The target was a CdiI immunity protein domain-containing protein from Pseudomonadota. Its binding site lay on a helical surface that mixed acidic, polar and hydrophobic side chains. The binder was a nanobody of 115 residues, numbered here sequentially rather than by an antibody scheme. All structures and binding outcomes were computed, not measured.

Target sequence: MPFTPDSFVRLLQYGAHPCESPYSHKQIAEWCDTFWCQYLEVDGPPEIDVILPILTDVETQWDLYLANTFTLEELRSKSFENELMPVEWFNDWLSQALKLRVQNVGPDA

Starting nanobody: QLQLVESGGGLVQAGGSMRLSCAASRNIEDYIMGWHRQAPGKQRELVAKIIGDYTDYADSVKGRFTISRDNTKNTVYLQMNSLKVEDTAVYYCAATDTSTAKKYWGQGTQVTVSS

The two are predicted to dock like this:
Amino acid sequence: MPFTPDSFVRLLQYGAHPCESPYSHKQIAEWCDTFWCQYLEVDGPPEIDVILPILTDVETQWDLYLANTFTLEELRSKSFENELMPVEWFNDWLSQALKLRVQNVGPDA
Amino acid sequence: QLQLVESGGGLVQAGGSMRLSCAASRNIEDYIMGWHRQAPGKQRELVAKIIGDYTDYADSVKGRFTISRDNTKNTVYLQMNSLKVEDTAVYYCAATDTSTAKKYWGQGTQVTVSS
Repeated sequence: MPFTPDSFVRLLQYGAHPCESPYSHKQIAEWCDTFWCQYLEVDGPPEIDVILPILTDVETQWDLYLANTFTLEELRSKSFENELMPVEWFNDWLSQALKLRVQNVGPDA
Repeated sequence: QLQLVESGGGLVQAGGSMRLSCAASRNIEDYIMGWHRQAPGKQRELVAKIIGDYTDYADSVKGRFTISRDNTKNTVYLQMNSLKVEDTAVYYCAATDTSTAKKYWGQGTQVTVSS
């Protein structure tokens, strides 16, 4: 997935529908961190800047979800490739991203 | 604002060891702390993170690097063992406020691994 707002919206849609997704929630969170790192100390287009806080929230909530859901022993011994956050969190992030995208992207914006 | 200052970088031979430190300007107990690195011509990448007592590592450093924290000193460490030339990078300390998801970065410290 290229690092674009359109790709982010698609990954959030996949996160809300994990049974139909080619990407795990872990992969989506890691993609968000990498995307955000591309724009650290670099001026990006306005359509990128508005979604950066949502990107960091996705990756942060993944870390907190694991830390709050599993014991320390489980965290040390398990792989979380198939672990899922609540899909309602992806619906909330998607709503935020779509709202900001409509406000800041396109020739009519 | 949270300030982060890295130290401990330098030149090391391949196979050697090095310990990085990150001093924070305030208590770090409620932050997700981490180390990222950026090699020349590459994207900045996560190396390690610590959330309370939970630690996680990039596959490329797992088994060789250890992140730890000392909350009484507001300091996070990265112990790097069995260093390889591909570990050469600027290493950045990072902190994430768990309530706002806001991120803070240090200025970076250079690690150079020579063959």

In the starting model, the binder's CDR2 met target Asp63, Leu72 and Leu75, while CDR3 ran along the target helix from Thr56 to Leu64. The framework also took part, with Arg44 and Trp105 covering a patch formed by target Trp36, Cys37 and Leu40.

The first step made two replacements in CDR3, Thr96Ser and Thr98Ala, where the threonines had rested on target Thr60 and Leu64, respectively. Against the starting design, the variant lost on predicted affinity and was set aside. It could not be placed on the target with confidence. Both side chains had shrunk, so the loop may have had less surface to lay against the helix.

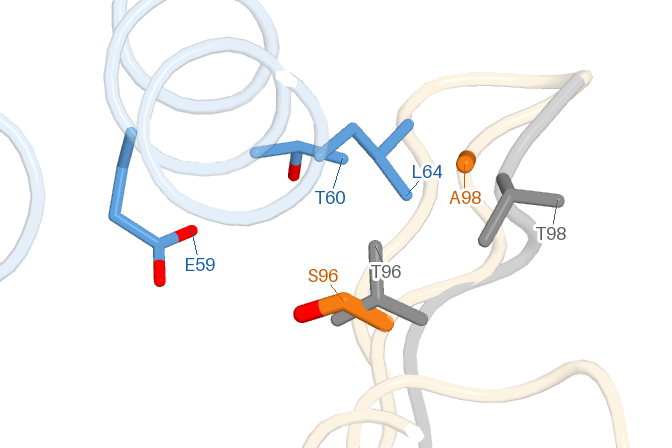
Thr96Ser and Thr98Ala near target Glu59, Thr60 and Leu64, with old side chains in gray, new ones in orange and target residues in blue. These views use one predicted model apiece and draw its polar contacts as dashes; some don't hold up in repeat predictions, and the text doesn't count them.

The next step changed the same threonines, beside target Thr60 and Leu64, with Thr96Arg and Thr98Met. The pair made the nanobody a stronger predicted binder, and this became the best design so far. Arg96 formed salt bridges with target Glu59 and Asp63 and a hydrogen bond to Thr60. Met98 lay on target Ala67, and binder Tyr54 picked up target Leu66. A long, positively charged side chain between carboxylates one helical turn apart was the likeliest source of the gain, though the replacements were not tested separately.

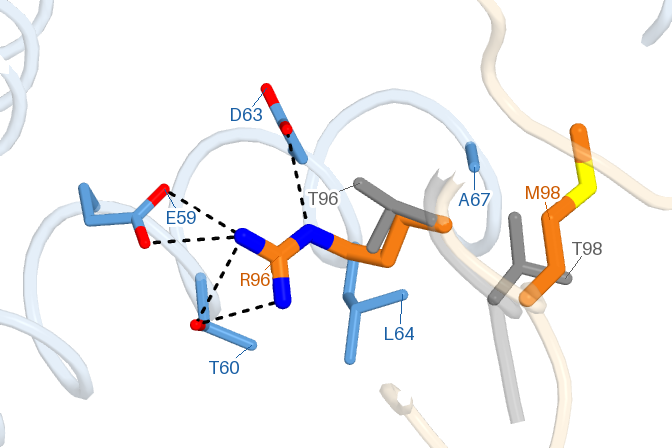
Thr96Arg and Thr98Met with target Glu59, Thr60, Asp63, Leu64 and Ala67.

On that background came Gly52Lys in CDR2 and Met98Ile in CDR3. The glycine had only grazed target Leu72, and the methionine had touched target Ala67. The variant was predicted to enhance affinity, and both replacements were carried forward. Lys52 lay across target Ala67 and hydrogen-bonded to Asn68, Ile98 settled on target Leu64, and binder Tyr54 added contacts with target Asp63 and Ala67. The pair plausibly covered the helix more fully, with the lysine taking over the methionine's partner while the isoleucine made a hydrophobic contact one turn away.

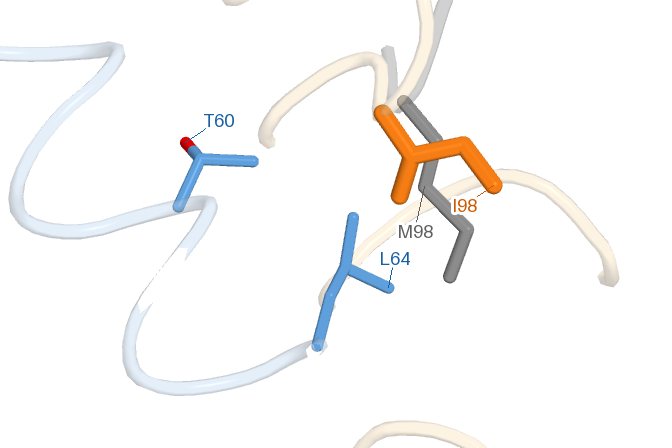
Met98Ile beside target Thr60 and Leu64.

Asp56Leu in CDR2 was then paired with Arg96Ala. Binder Asp56 had formed a salt bridge with target Lys26 while sitting near the similarly charged Glu30, and Arg96 had linked target Glu59 and Asp63. Against the best design so far, the variant lost heavily on predicted affinity and was dropped. No reliable pose emerged. Removing the arginine from its acidic partners was a likely cause, but the aspartate's salt bridge was given up too.

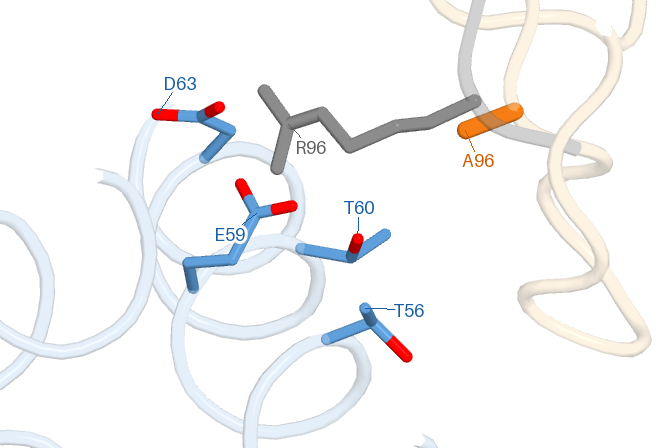
Arg96Ala with target Thr56, Glu59, Thr60 and Asp63.

The following step was a single replacement in CDR1, Ile32Val, where the isoleucine had touched target Thr60 and Asp63. It strengthened predicted binding and was kept in the best design so far. Val32 retained only the Asp63 contact, but binder Ile98 now reached target Thr60, Arg96 reached target Thr56, and Arg44 met target Cys37. Taking away a methyl group while keeping the branched shape may have let the neighbouring CDR3 sit more snugly.

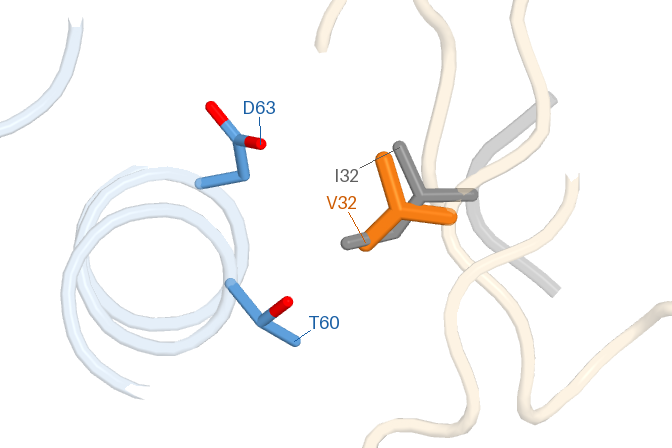
Ile32Val beside target Thr60 and Asp63.

Val32Asp came next, together with Tyr54Phe in CDR2. The valine had rested on target Asp63, and the tyrosine had lain against target Asp63, Leu66, Ala67 and Leu75. The variant was predicted to lower affinity sharply and was not kept. With no trustworthy pose, the reason could only be inferred. An aspartate beside target Asp63 would be expected to repel it, and the loss of the tyrosine hydroxyl may have added to the cost.

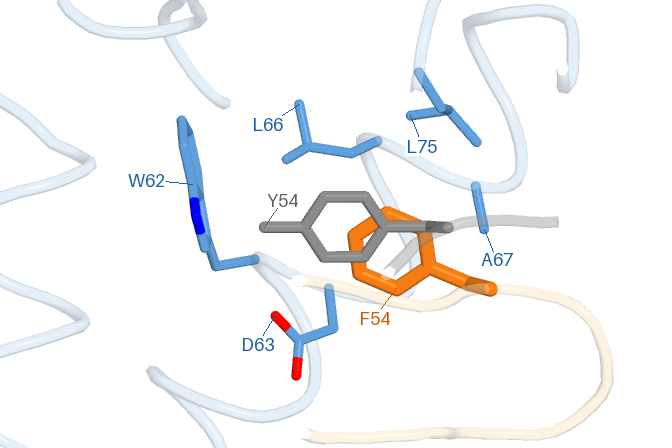
Tyr54Phe with target Trp62, Asp63, Leu66, Ala67 and Leu75.

Another step combined Tyr54Arg with Ile98Tyr. Tyr54 had occupied the patch around target Leu66 and Leu75, while Ile98 had touched target Thr60 and Leu64 and made a backbone hydrogen bond with Gln61. The variant fell far behind the best design so far in predicted affinity. Its position on the target was uncertain. A charged group on a largely hydrophobic patch could have been responsible, as could a bulky ring in the space that had held isoleucine.

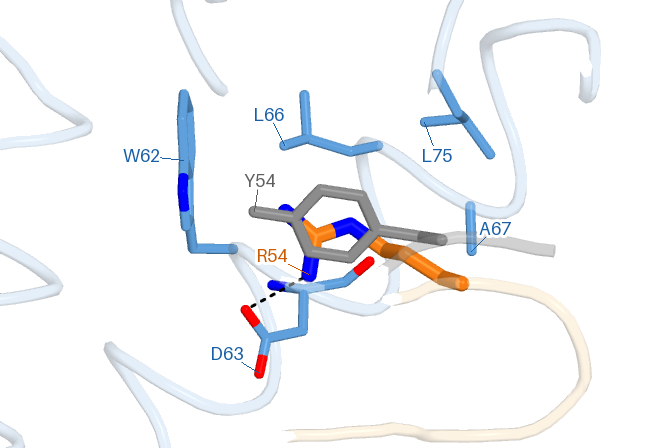
Tyr54Arg with target Trp62, Asp63, Leu66, Ala67 and Leu75.

Tyr54Met and Arg96Phe then changed both the ring on that patch and the arginine between target Glu59 and Asp63. Together they made the nanobody a much weaker predicted binder, and neither was retained. The model offered no dependable arrangement of the complex. Phenylalanine could not have replaced the arginine's salt bridges, and a flexible methionine may have been a poor substitute for a flat ring.

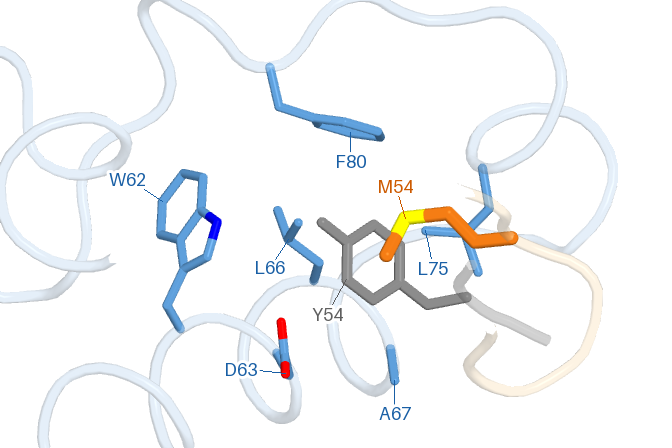
Tyr54Met with target Trp62, Asp63, Leu66, Ala67, Leu75 and Phe80.

Val32Tyr and Ile98Thr altered the side chains that had lain on target Asp63 and on target Thr60 and Leu64, respectively. The variant was computed to be strongly affinity-lowering and was discarded. Tyr32 touched target Asp63 and Leu64, but Thr98 scarcely reached Leu64, and the nanobody shifted. Binder Lys52 gave up its hydrogen bond to target Asn68 for contacts with the Ala67 backbone, Leu72 and Leu75, while binder Lys49 and Tyr54 lost their packing against target Asp63. The large ring may have pushed the binder out of register just as the smaller, polar threonine loosened the hold of CDR3.

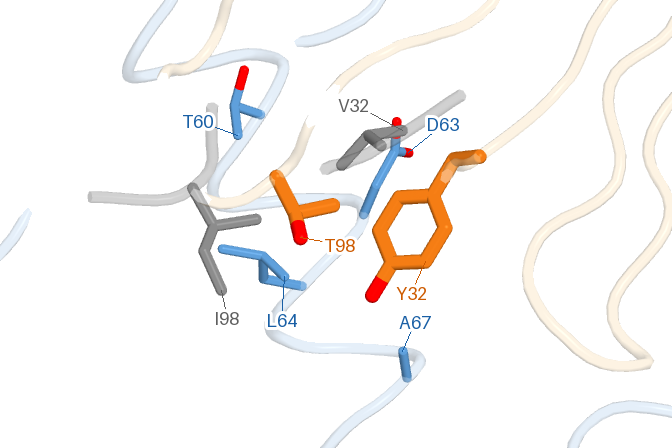
Val32Tyr and Ile98Thr with target Thr60, Asp63, Leu64 and Ala67.

The next step stayed within CDR2, with Tyr54Asn and Asp56Thr. The tyrosine had covered target Asp63, Leu66, Ala67 and Leu75, and the aspartate had sat close to target Glu30. Against the best design so far, the variant lost by a wide margin on predicted affinity. No convincing pose was found. Any relief of charge repulsion was probably outweighed by placing a short, polar amide where a ring had covered the target's leucines.

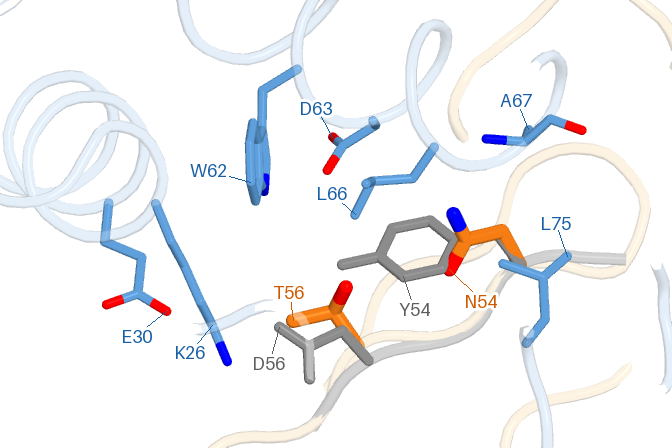
Tyr54Asn and Asp56Thr with target Lys26, Glu30, Asp63, Leu66, Ala67 and Leu75.

Lys103Gln was tried alone. This CDR3 lysine had lain against target Trp36 and formed salt bridges with target Asp33 and Glu59. The replacement greatly weakened predicted binding, so the lysine stayed. Gln103 still touched Trp36, but the salt bridges were gone. Binder His36 also lost its hydrogen bond to target Asp33, and Val32 and Arg44 lost their packing against target Asp63 and Cys37, respectively. Since glutamine was also fairly long and polar, the positive charge appeared to be what mattered here.

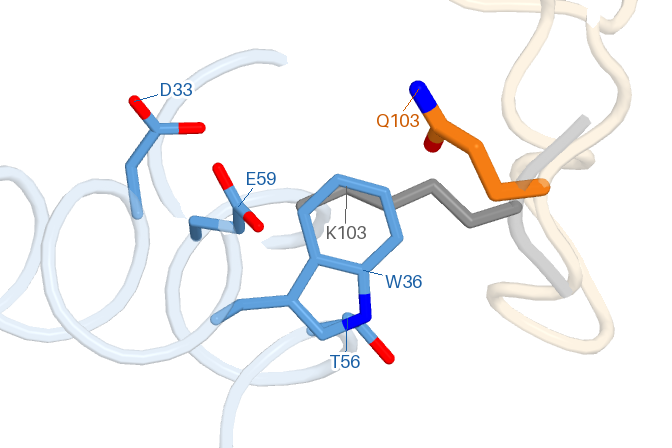
Lys103Gln with target Asp33, Trp36, Thr56 and Glu59.

Ile98Leu and Lys103Leu followed, replacing the isoleucine on target Thr60 and Leu64 and the lysine between target Asp33 and Glu59. The variant was predicted to reduce affinity substantially and was set aside. In a shifted pose, Leu98 touched target Leu64 and Ala67, and Leu103 kept only target Trp36. The hydrogen bonds from binder His36 to target Asp33 and from Lys52 to target Asn68 disappeared. The missing charge could have been enough to explain this, so the effect of Leu98 remained unclear.

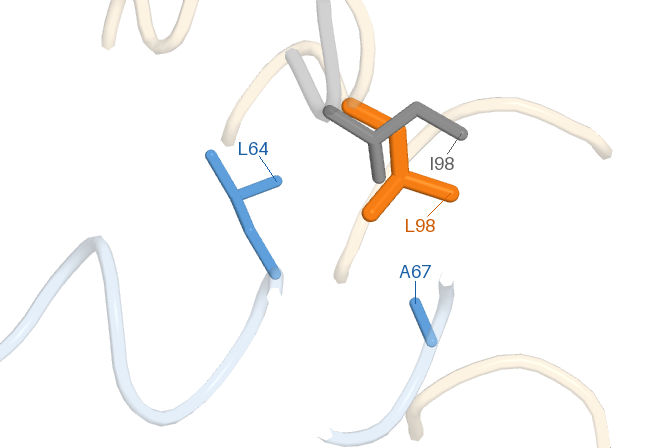
Ile98Leu beside target Leu64 and Ala67.

Tyr54Arg was then made by itself, removing the ring from target Asp63, Leu66, Ala67 and Leu75. In predicted affinity, the variant trailed far behind the best design so far. It had no well-defined pose, but this time the loss belonged to one replacement. Despite the nearby aspartate, this part of the target seemed to favor an aromatic surface over another positive charge.

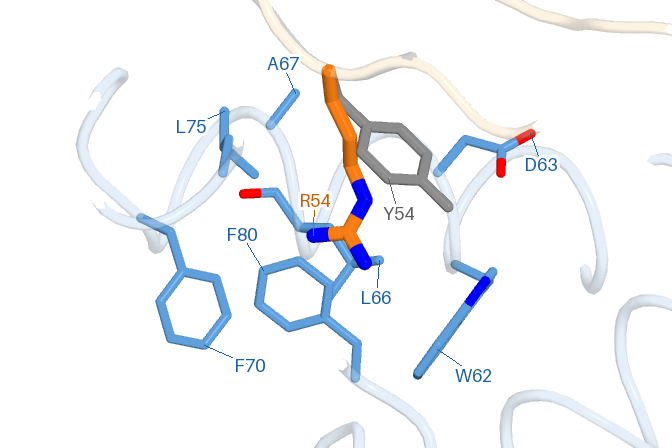
Tyr54Arg with target Trp62, Asp63, Leu66, Ala67, Phe70, Leu75 and Phe80.

Lys52Leu replaced the lysine that had lain on target Ala67 and hydrogen-bonded to Asn68. It made the nanobody a weaker predicted binder and was not kept. Leu52 preserved the Ala67 contact without the hydrogen bond, and binder Arg44 lost touch with target Cys37. Leucine could apparently stand in for the lysine's hydrocarbon stem, but a polar tip seemed better suited to the surroundings of the target's asparagine.

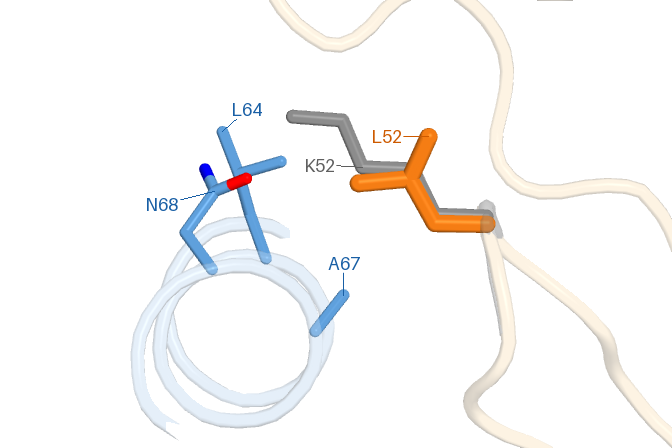
Lys52Leu with target Leu64, Ala67 and Asn68.

Val32Leu was next combined with Asp56Tyr, at positions that had faced target Asp63 and Glu30, respectively. The variant was modelled as strongly affinity-lowering and was dropped. Leu32 still touched Asp63, while Tyr56 only brushed Glu30. Binder Arg96 lost its salt bridge to target Asp63 and its hydrogen bond to the Glu59 backbone, and His36 lost its bond to target Asp33. The larger leucine may have disturbed the arginine, although a contribution from the tyrosine could not be excluded.

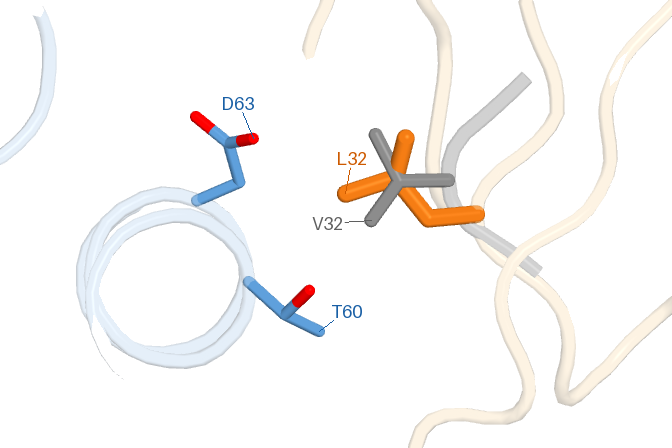
Val32Leu beside target Thr60 and Asp63.

Tyr54Gly and Lys103Phe changed the ring lying on target Leu66 and Leu75 and the lysine paired with target Asp33 and Glu59. Against the best design so far, the variant lost heavily on computed affinity. The nanobody adopted a different pose, with Gly54 faintly contacting target Leu40 and Glu41 and Phe103 lying on target Asp63. Both positions had left their former partners, which suggested that the original side chains helped to set the binder's orientation.

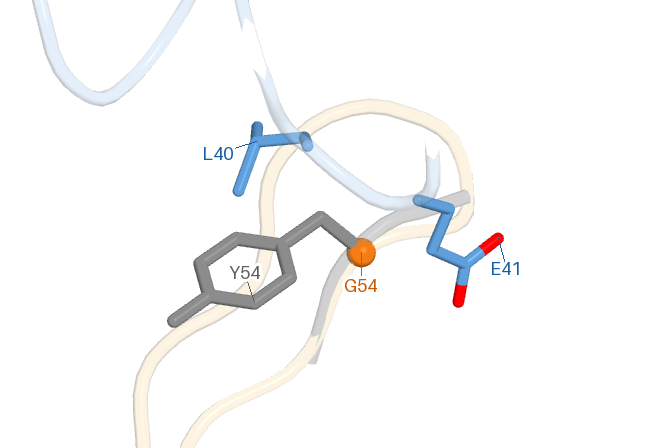
Tyr54Gly with target Leu40 and Glu41.

Ile51Leu and Lys52Gln changed adjacent CDR2 residues, of which the isoleucine had touched target Asp63 and the lysine target Ala67 and Asn68. The pair left predicted binding about as strong as before, and the best design so far was retained. Leu51 spread over target Asp63, Leu64 and Ala67, while Gln52 kept Ala67 without bonding to Asn68. Binder Arg96 lost its contacts with target Thr56 and the Glu59 backbone, and Arg44 lost target Cys37. The broader leucine packing may have offset these losses, and the Asn68 hydrogen bond seemed dispensable in this setting.

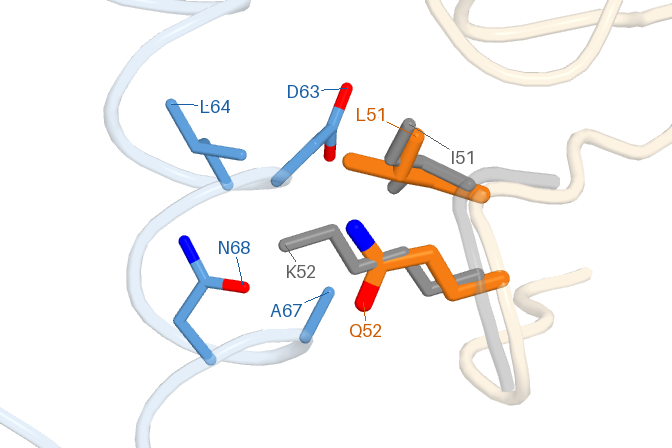
Ile51Leu and Lys52Gln with target Asp63, Leu64, Ala67 and Asn68.

Ile51Tyr was paired with Arg96Gly. The isoleucine had rested on target Asp63, and the arginine had engaged target Thr56, Glu59, Thr60 and Asp63. The variant was predicted to lower affinity greatly and was discarded. It could not be positioned reliably. As in the other steps that removed this arginine, the loss of its charge pairing was a likely cause, though the ring at position 51 may also have crowded the interface.

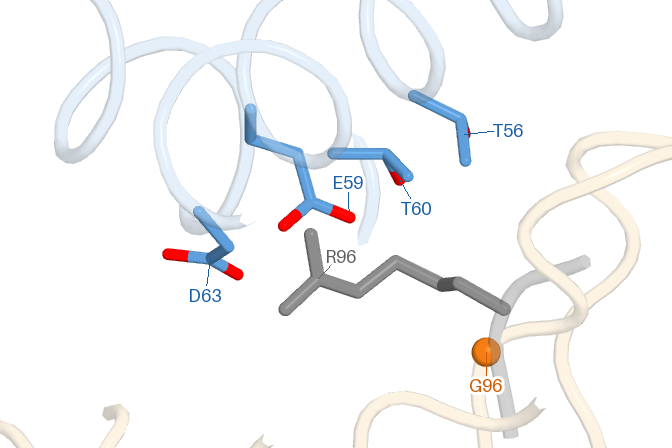
Arg96Gly with target Thr56, Glu59, Thr60 and Asp63.

The best design overall was the one reached at the fifth step, which differed from the start by Ile32Val, Gly52Lys, Thr96Arg and Thr98Ile. Its predicted binding was far better than that of the starting nanobody, and its interface was modelled with confidence.

Final nanobody: QLQLVESGGGLVQAGGSMRLSCAASRNIEDYVMGWHRQAPGKQRELVAKIIKDYTDYADSVKGRFTISRDNTKNTVYLQMNSLKVEDTAVYYCAARDISTAKKYWGQGTQVTVSS

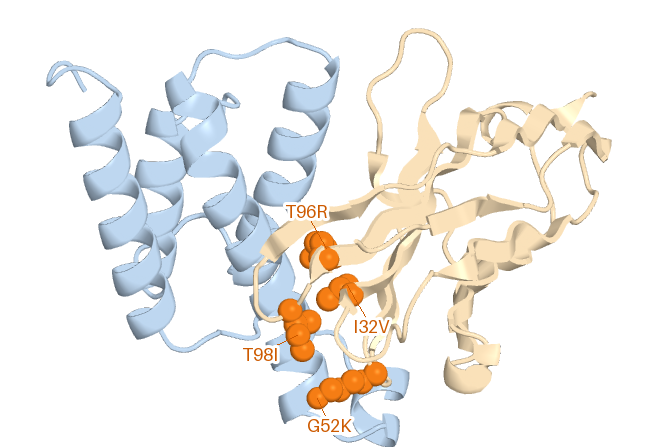
The whole final complex, with the target in pale blue, the binder in pale orange and the side chains that differ from the start as orange spheres.

Taken together, the predictions favored a binder that met the target's acidic residues with long, positively charged side chains from CDR3: Arg96 between target Glu59 and Asp63, and Lys103 between target Asp33 and Glu59. They also favored tyrosine at binder position 54, over target Leu66, Ala67 and Leu75. Single replacements supported the roles of Lys103 and Tyr54, whereas the case for Arg96 rested on paired ones.

Around these, the preferred design had a small valine at position 32, a hydrophobic isoleucine at 98 against target Thr60 and Leu64, and an aliphatic residue at 51. Position 52 suited a side chain with a polar tip and a stem that could lie on target Ala67. Binder Lys49 paired with target Asp63, and framework Arg44 and Trp105 covered the patch around target Leu40, but these were never varied.

The predictions argued against removing the positive charge at binder position 96 or 103, putting a charged or small residue at 54, or placing bulk or an acid at 32. Binder Asp56 remained close to target Glu30, but it was only ever changed alongside another interface residue, so the value of relieving that repulsion stayed unknown.